A patch of protein surface that mixes acidic side chains, aromatic rings and polar amides poses an awkward chemical problem: a binder must cover the greasy parts while compensating the polar groups for the water they lose. The target here, a leucine-responsive regulatory protein of the Lrp/AsnC family of transcriptional regulators from Aeromonadales, presented such a patch to a nanobody. Every structure and effect on binding below came from computation, so each is a plausible guess and none is a measurement.

Target sequence: MIDLDTSDLQLLCALRDDCRLSLRDLGEKCSLSAPAVSARIRRLEQAGVIRGYTVTLSDSAFALEVEALIYTKVRFNSIPDYLEYMRSSLAVSSCLKIADEYSYMAIASFKSISQLNNFAMYLEQNFGQSRISIILKKEFINRVPLNFENNCN

Starting nanobody: EVQLVESGGGLVQPGGSLRLSCAASGFRIPLYTFSWVRQAPGKGLEWVATISPSGLDTDYVDSVKGRFTISRDNAKKSLYLQMNSLRAEDTAVYYCAKIETGKLLDFYRGQGTLVTVSS

Predicted structure:
Amino acid sequence: MIDLDTSDLQLLCALRDDCRLSLRDLGEKCSLSAPAVSARIRRLEQAGVIRGYTVTLSDSAFALEVEALIYTKVRFNSIPDYLEYMRSSLAVSSCLKIADEYSYMAIASFKSISQLNNFAMYLEQNFGQSRISIILKKEFINRVPLNFENNCN
Amino acid sequence: EVQLVESGGGLVQPGGSLRLSCAASGFRIPLYTFSWVRQAPGKGLEWVATISPSGLDTDYVDSVKGRFTISRDNAKKSLYLQMNSLRAEDTAVYYCAKIETGKLLDFYRGQGTLVTVSS
């Protein structure tokens, strides 16, 4: 278990907001030298506090016009096949086991309502009853809940 | 063992038709997206068509739209490519491909079947 000091938390907040910042820019935000920032980032990565870096992409750039939450009441004996299907699907961005009658929830994006419907029907035919909630707007997503506002201001 | 075996190629005149088949085994076929890709002599691989696990969603490269139809029969573990109105530029080795999502452009393919369109 690694102890996080105030500078670590400030650095994590800055990276949460923009991970493309240079070591110099991060240093200016955190009152640290560039070598100190680099050393801290390396330590946080090695300790598993920073699990990785990625990109967020525009759905419209890929003609993805419909996004939905798809809840599935996956039959017990179908769970391994369901998970393999979700992992192999080009439409699915997230798959979660949840504490609900509908035991799994996936987030998926499609080019049309027709594709969404075909996907949901295939889920029902093969794995269990499904329920769809179309996402109308993503107010925000993937924001790390860092509870140190007096340090991240 | 994952196996994909293409068949149905041959020599055909321009304007003619062929139906390619792909026999798949060694994995849970109904869970996967499949594609047909082709390689013309001396050229790189070109994507031709893709079909969803349900068979209901398909997509094609522009040069074959309206002429080629991809289909699948999950019970027979088979995929098909109906090729109509063939042109000389369709001459290629055709492969069926199982799409893998764990790696960019990662797929398994068979040995291929040669289609030659020539007068």

The site comprised the target's helical residues Asp81, Glu84, Tyr85, Arg87, Ser88, Gln115, Asn118, Tyr122, Asn126 and Phe127, with Ser89, Leu90 and Lys111 in loops. Numbering is sequential along each chain and follows no antibody scheme. Each mutation was made in the nanobody and judged against the working design, meaning the best one so far.

The first design carried Arg28→Asn in the binding loop CDR1, where arginine had lain against the target's Asp81 and formed salt bridges with it and Glu84. With this mutation adopted, the target was predicted to be held more tightly, and this became the working design. Asn28 hydrogen-bonded to Asp81. A short neutral side chain may have been cheaper to hold in place, though the contacts alone did not explain the gain.

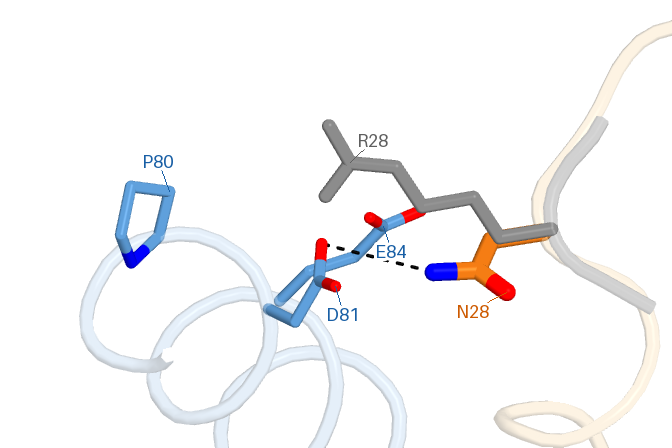
Arg28→Asn, with the old side chain in gray, the new one in orange and the target's Pro80, Asp81 and Glu84 in blue. Only one of the repeated predictions is pictured each time, with dashes for its possible hydrogen bonds; only those that persist from model to model count as bonds in the text.

Ser54→Asp changed a CDR2 serine that rested on the target's Tyr122. Computed against the working design, the outcome was strongly negative for binding. No reliable binding arrangement emerged, perhaps because a larger, charged group fitted poorly beside the ring.

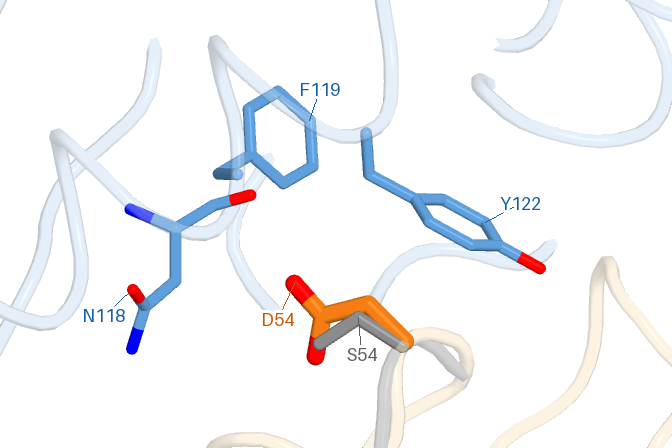
Ser54→Asp, laid onto the earlier design's pose, with the target's Asn118, Phe119 and Tyr122.

Pro53→Ala replaced a CDR2 proline that sat against the target's Tyr85 and Tyr122 and made a backbone hydrogen bond to the latter. Checked in silico, it looked like a downgrade. Alanine still touched both rings, but the hydrogen bond disappeared, a plausible cost when nothing made up for it.

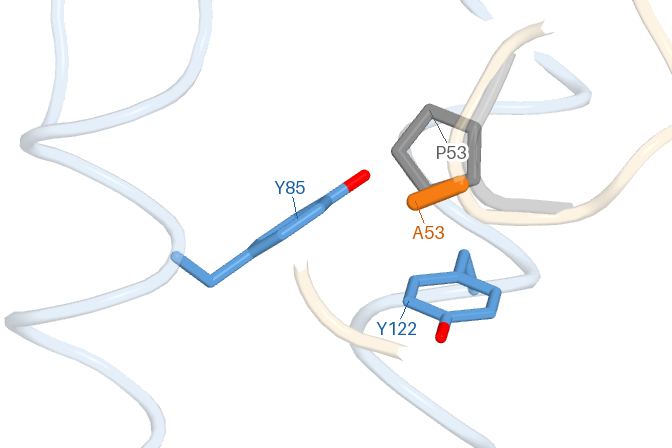
Pro53→Ala beside the target's Tyr85 and Tyr122.

Asp59→Arg reversed the charge of a CDR2 residue that grazed the target's Lys111. Where this mutation was made, predicted affinity fell steeply. The nanobody could not be placed with confidence, and repulsion between arginine and lysine was a likely cause.

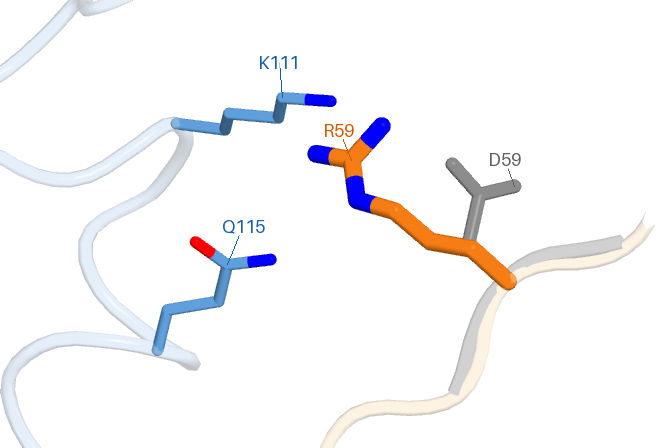
Asp59→Arg, laid onto the earlier design's pose, with the target's Lys111 and Gln115.

Pro53→Met returned to the proline lying against the target's Tyr85 and Tyr122. With methionine there, the target was expected to be held far more weakly. No convincing complex formed in the model, suggesting too little room for a long side chain.

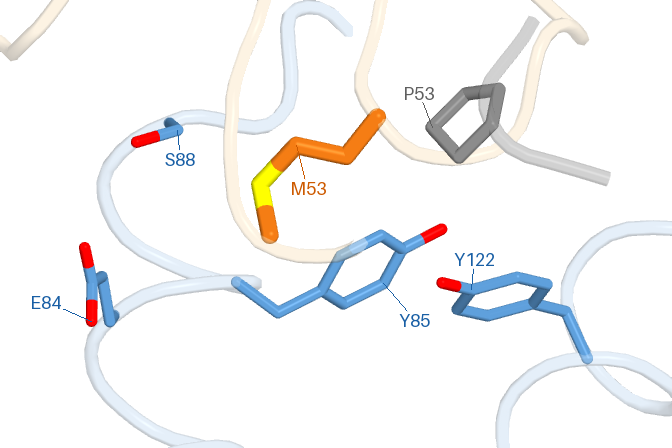
Pro53→Met with the target's Glu84, Tyr85, Ser88 and Tyr122.

Tyr32→His altered a CDR1 tyrosine that hydrogen-bonded to the target's Glu84 and leaned on both Glu84 and Ser88. The computed comparison came out negative for binding. Histidine kept the same contacts, so they left the loss unexplained, although its smaller ring may have filled the space less well.

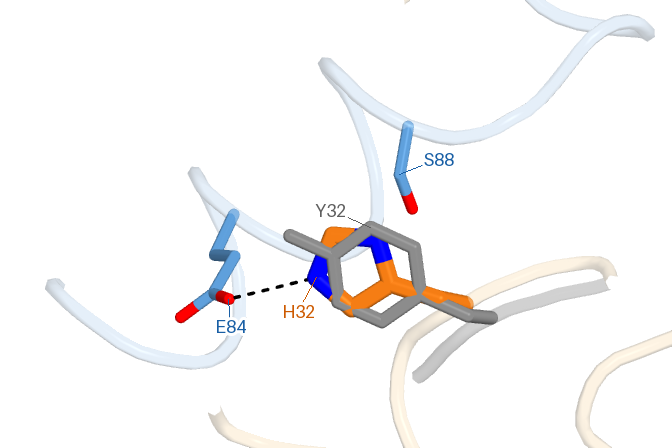
Tyr32→His beside the target's Glu84 and Ser88.

Ile99→Leu reshaped a CDR3 side chain in contact with the target's Leu90. In silico, it looked like a wash, and isoleucine stayed. Leucine only brushed Leu90, which suggested that close packing here contributed little.

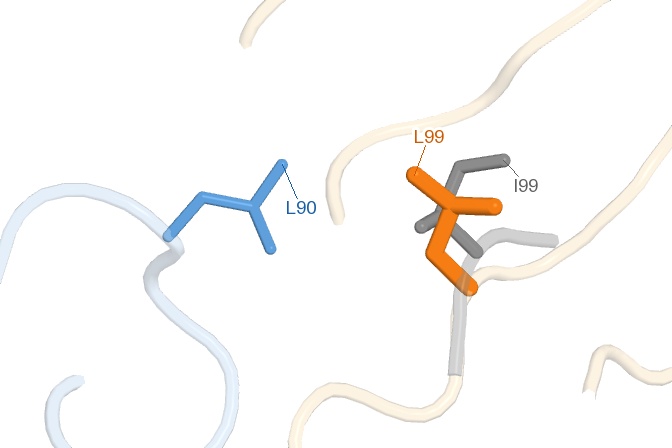
Ile99→Leu beside the target's Leu90.

Asn28→Asp exchanged the amide that hydrogen-bonded to the target's Asp81 for a carboxylate. Modelled affinity dropped sharply, and no dependable pose was found. Since the two side chains are nearly the same shape, repulsion from the target's Asp81 and Glu84 was the probable reason.

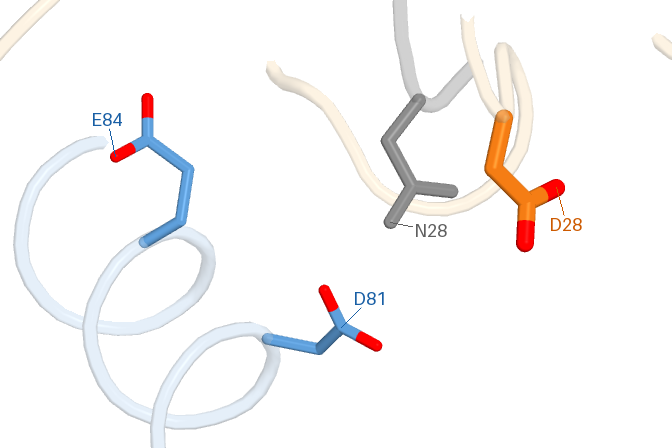
Asn28→Asp near the target's Asp81 and Glu84.

Pro30→Tyr replaced a CDR1 proline whose contact was a backbone hydrogen bond to the target's Tyr122. The prediction was that the target would be held more tightly, so the working design became Arg28→Asn + Pro30→Tyr. Tyr30 kept that bond, hydrogen-bonded to the target's Asp81 and settled against Tyr122, Asn126 and Phe127. A ring tipped with a hydroxyl probably suited this spot because it could serve aromatic and acidic neighbours at once.

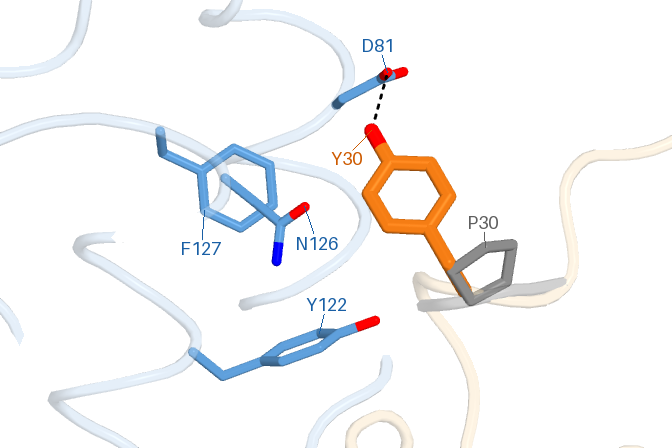
Pro30→Tyr with the target's Asp81, Tyr122, Asn126 and Phe127.

Lys103→Leu changed a CDR3 residue that had no lasting contact with the target. Computed against the working design, the outcome was flat, and lysine was retained. Leucine found no regular partner either, which presumably explained the indifference.

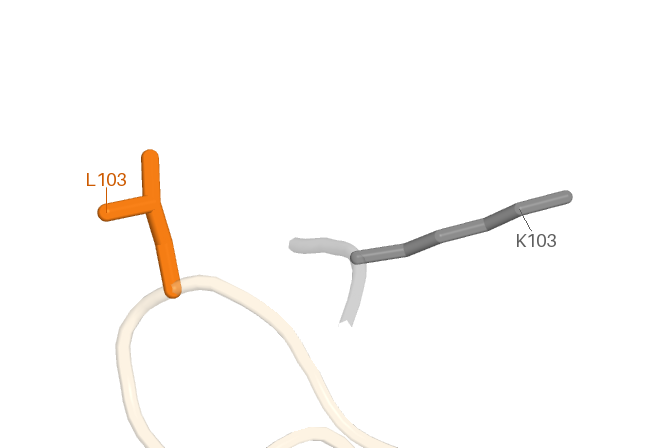
Lys103→Leu, with the old binder laid onto the new pose and no target residue close enough to draw.

Leu31→His altered a CDR1 leucine nestled among the target's Asp81, Glu84, Tyr85 and Phe127, with a backbone hydrogen bond to Ser88. Checked in silico, it looked like a severe downgrade. The model settled on no clear complex, possibly because a polar ring could not replace leucine's greasy fit.

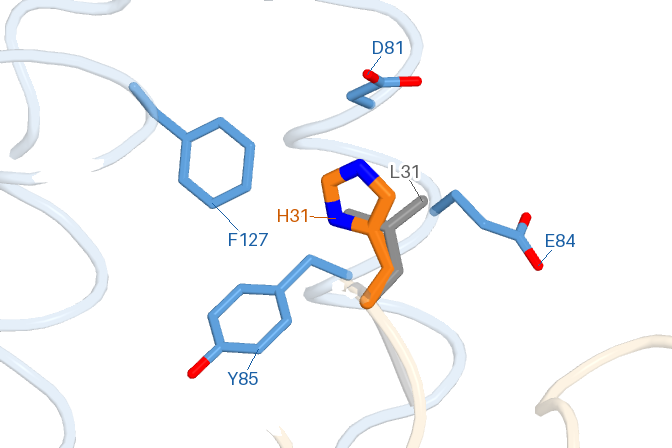
Leu31→His, laid onto the earlier design's pose, with the target's Asp81, Glu84, Tyr85 and Phe127.

Leu31→Lys put a positive charge in place of the same leucine, amid the target's acids and rings. Here predicted affinity plunged, and the binding geometry became uncertain. The nearby acids apparently could not repay the cost of burying a charge against aromatic side chains.

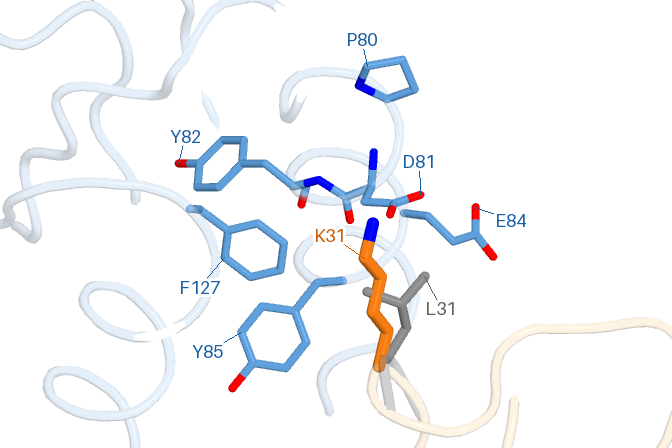
Leu31→Lys, laid onto the earlier design's pose, with target residues including Asp81, Glu84, Tyr85 and Phe127.

Gly102→Pro stiffened CDR3 at a glycine that did not consistently touch the target. With proline adopted, the target was expected to be held about equally tightly, so glycine stayed. Proline just reached the target's Arg87, seemingly too lightly to matter.

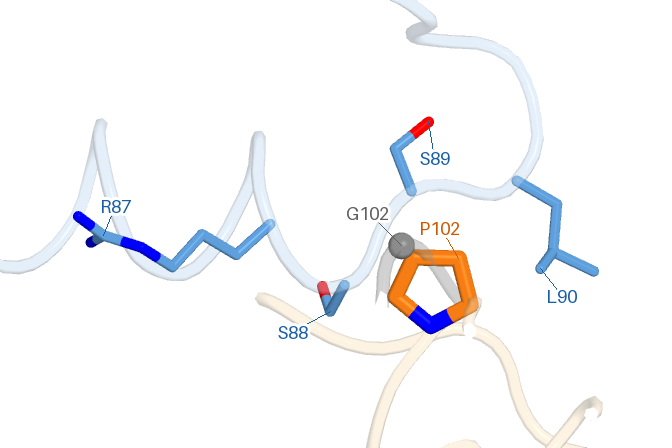
Gly102→Pro near the target's Arg87, Ser88, Ser89 and Leu90.

Pro53→Ala was made again, now alongside the nanobody's Tyr30, with the proline still touching the target's Tyr85 and Tyr122 and hydrogen-bonding to the latter. The computed outcome was positive for binding, and alanine joined the working design. As before, it kept both rings and lost the backbone bond, but this time contacts shifted elsewhere. The nanobody's Thr33 and Ile99 gained backbone hydrogen bonds to the target's Ser88, and Thr33 met the target's Leu90. In exchange, the nanobody's Tyr30 left the target's Phe127, and its Leu31 left the target's Glu84 and Tyr85. With Tyr30 present, alanine may have let the nanobody reseat itself, which illustrates why a mutation's value can depend on its background.

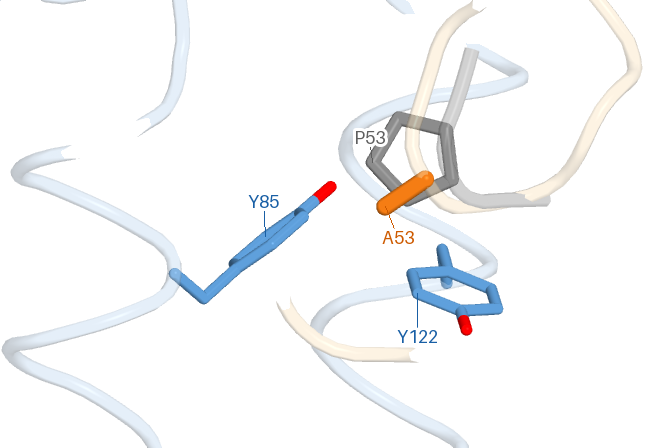
Pro53→Ala with the target's Tyr85 and Tyr122.

Asp57→Glu lengthened a CDR2 acid that lay against the target's Gln115 and Asn118 and hydrogen-bonded to Asn118. In silico, it looked like a major downgrade. Glutamate hydrogen-bonded to both amides, and the nanobody's Tyr30 and Leu31 recovered some contacts. However, its Thr33 lost the target's Ser88 and Leu90, and its Asp59 lost a salt bridge with the target's Lys111. The extra length probably pushed the nanobody out of position.

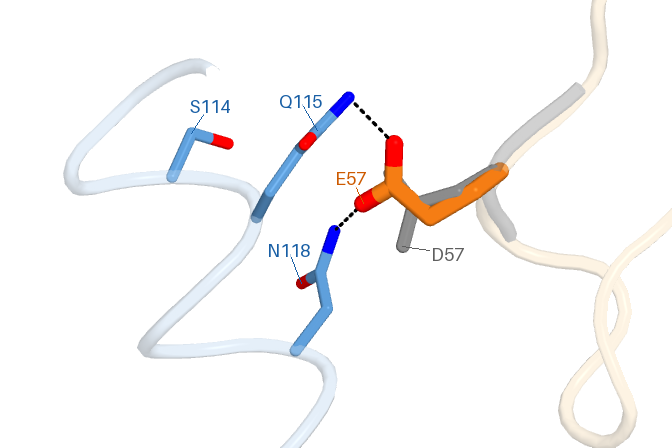
Asp57→Glu beside the target's Ser114, Gln115 and Asn118.

Thr33→Ile changed the CDR1 threonine that touched the target's Leu90 and made a backbone hydrogen bond to Ser88. Where this mutation was made, predicted affinity declined. Isoleucine kept Leu90 but lost the bond, and backbone bonds from the nanobody's Ile99 and Gly102 to the target's Ser88 and Arg87 also vanished. Its bulk may have held the backbones apart, outweighing the packing regained by the nanobody's Tyr30 and Leu31.

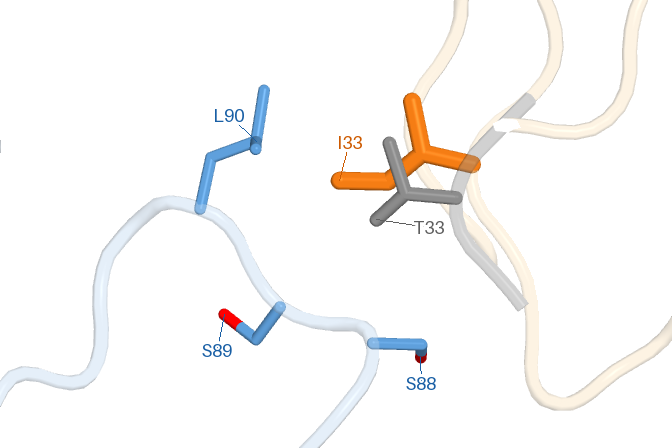
Thr33→Ile near the target's Ser88, Ser89 and Leu90.

Ser54→Met put a long, nonpolar side chain in place of the serine resting on the target's Tyr122. With it, the target was predicted to be held much more weakly. Methionine still touched Tyr122, and the nanobody's Tyr30 regained packing there, so the contacts did not explain the loss. Taken with the aspartate result, it suggested a preference for a small, neutral residue.

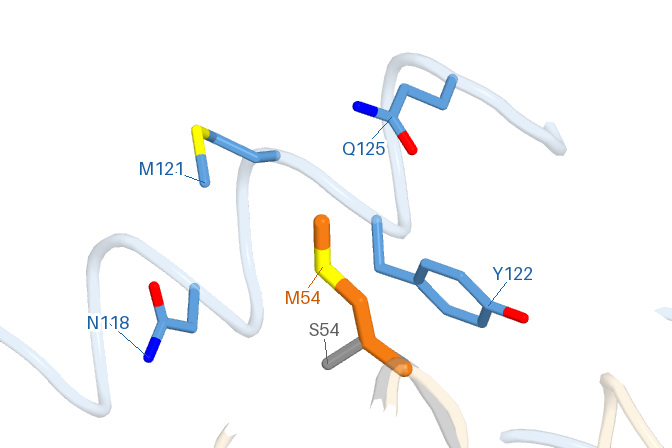
Ser54→Met with the target's Asn118, Met121, Tyr122 and Gln125.

The best design of the series was Arg28→Asn + Pro30→Tyr + Pro53→Ala. It ranked far above the start in predicted binding, and its interface was modelled with moderate confidence.

Final nanobody: EVQLVESGGGLVQPGGSLRLSCAASGFNIYLYTFSWVRQAPGKGLEWVATISASGLDTDYVDSVKGRFTISRDNAKKSLYLQMNSLRAEDTAVYYCAKIETGKLLDFYRGQGTLVTVSS

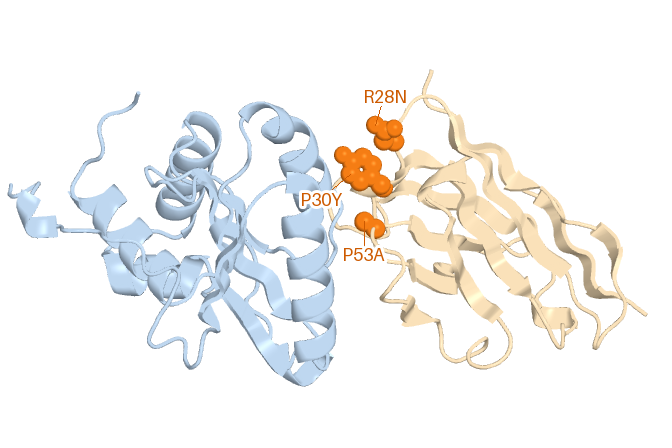
The whole final complex, with the target in pale blue, the nanobody in pale orange and the side chains that differ from the start as orange spheres.

The predictions favored a binder whose CDR1 spanned the target's acids and rings. That meant tyrosine at 30 to reach the target's Asp81, Tyr122 and Asn126, nonpolar leucine at 31 against Asp81 and Phe127, and tyrosine at 32 for Glu84 and Ser88. Neutral asparagine was preferred at 28, although it was not among the final contacts. In CDR2, they favored small residues at 53 and 54 against the target's Tyr122, with alanine preferred at 53 only once Tyr30 was present. Aspartate suited both 57, beside the target's Gln115 and Asn118, and 59, opposite Lys111. The binder's Thr33, Ile99 and Gly102 supplied backbone hydrogen bonds to the target's Ser88 and Arg87, while its untested Leu56 and Leu104 covered the target's Asn118 and Leu90.

On the binder, the predictions argued against an acid at 28, a positive charge at 59, polar or charged replacements at 31, histidine at 32, and added bulk at 33, 53, 54 or 57. The CDR3 mutations tried at 99, 102 and 103 made little predicted difference, so the clearest preferences lay in the size and charge of CDR1 and CDR2 side chains.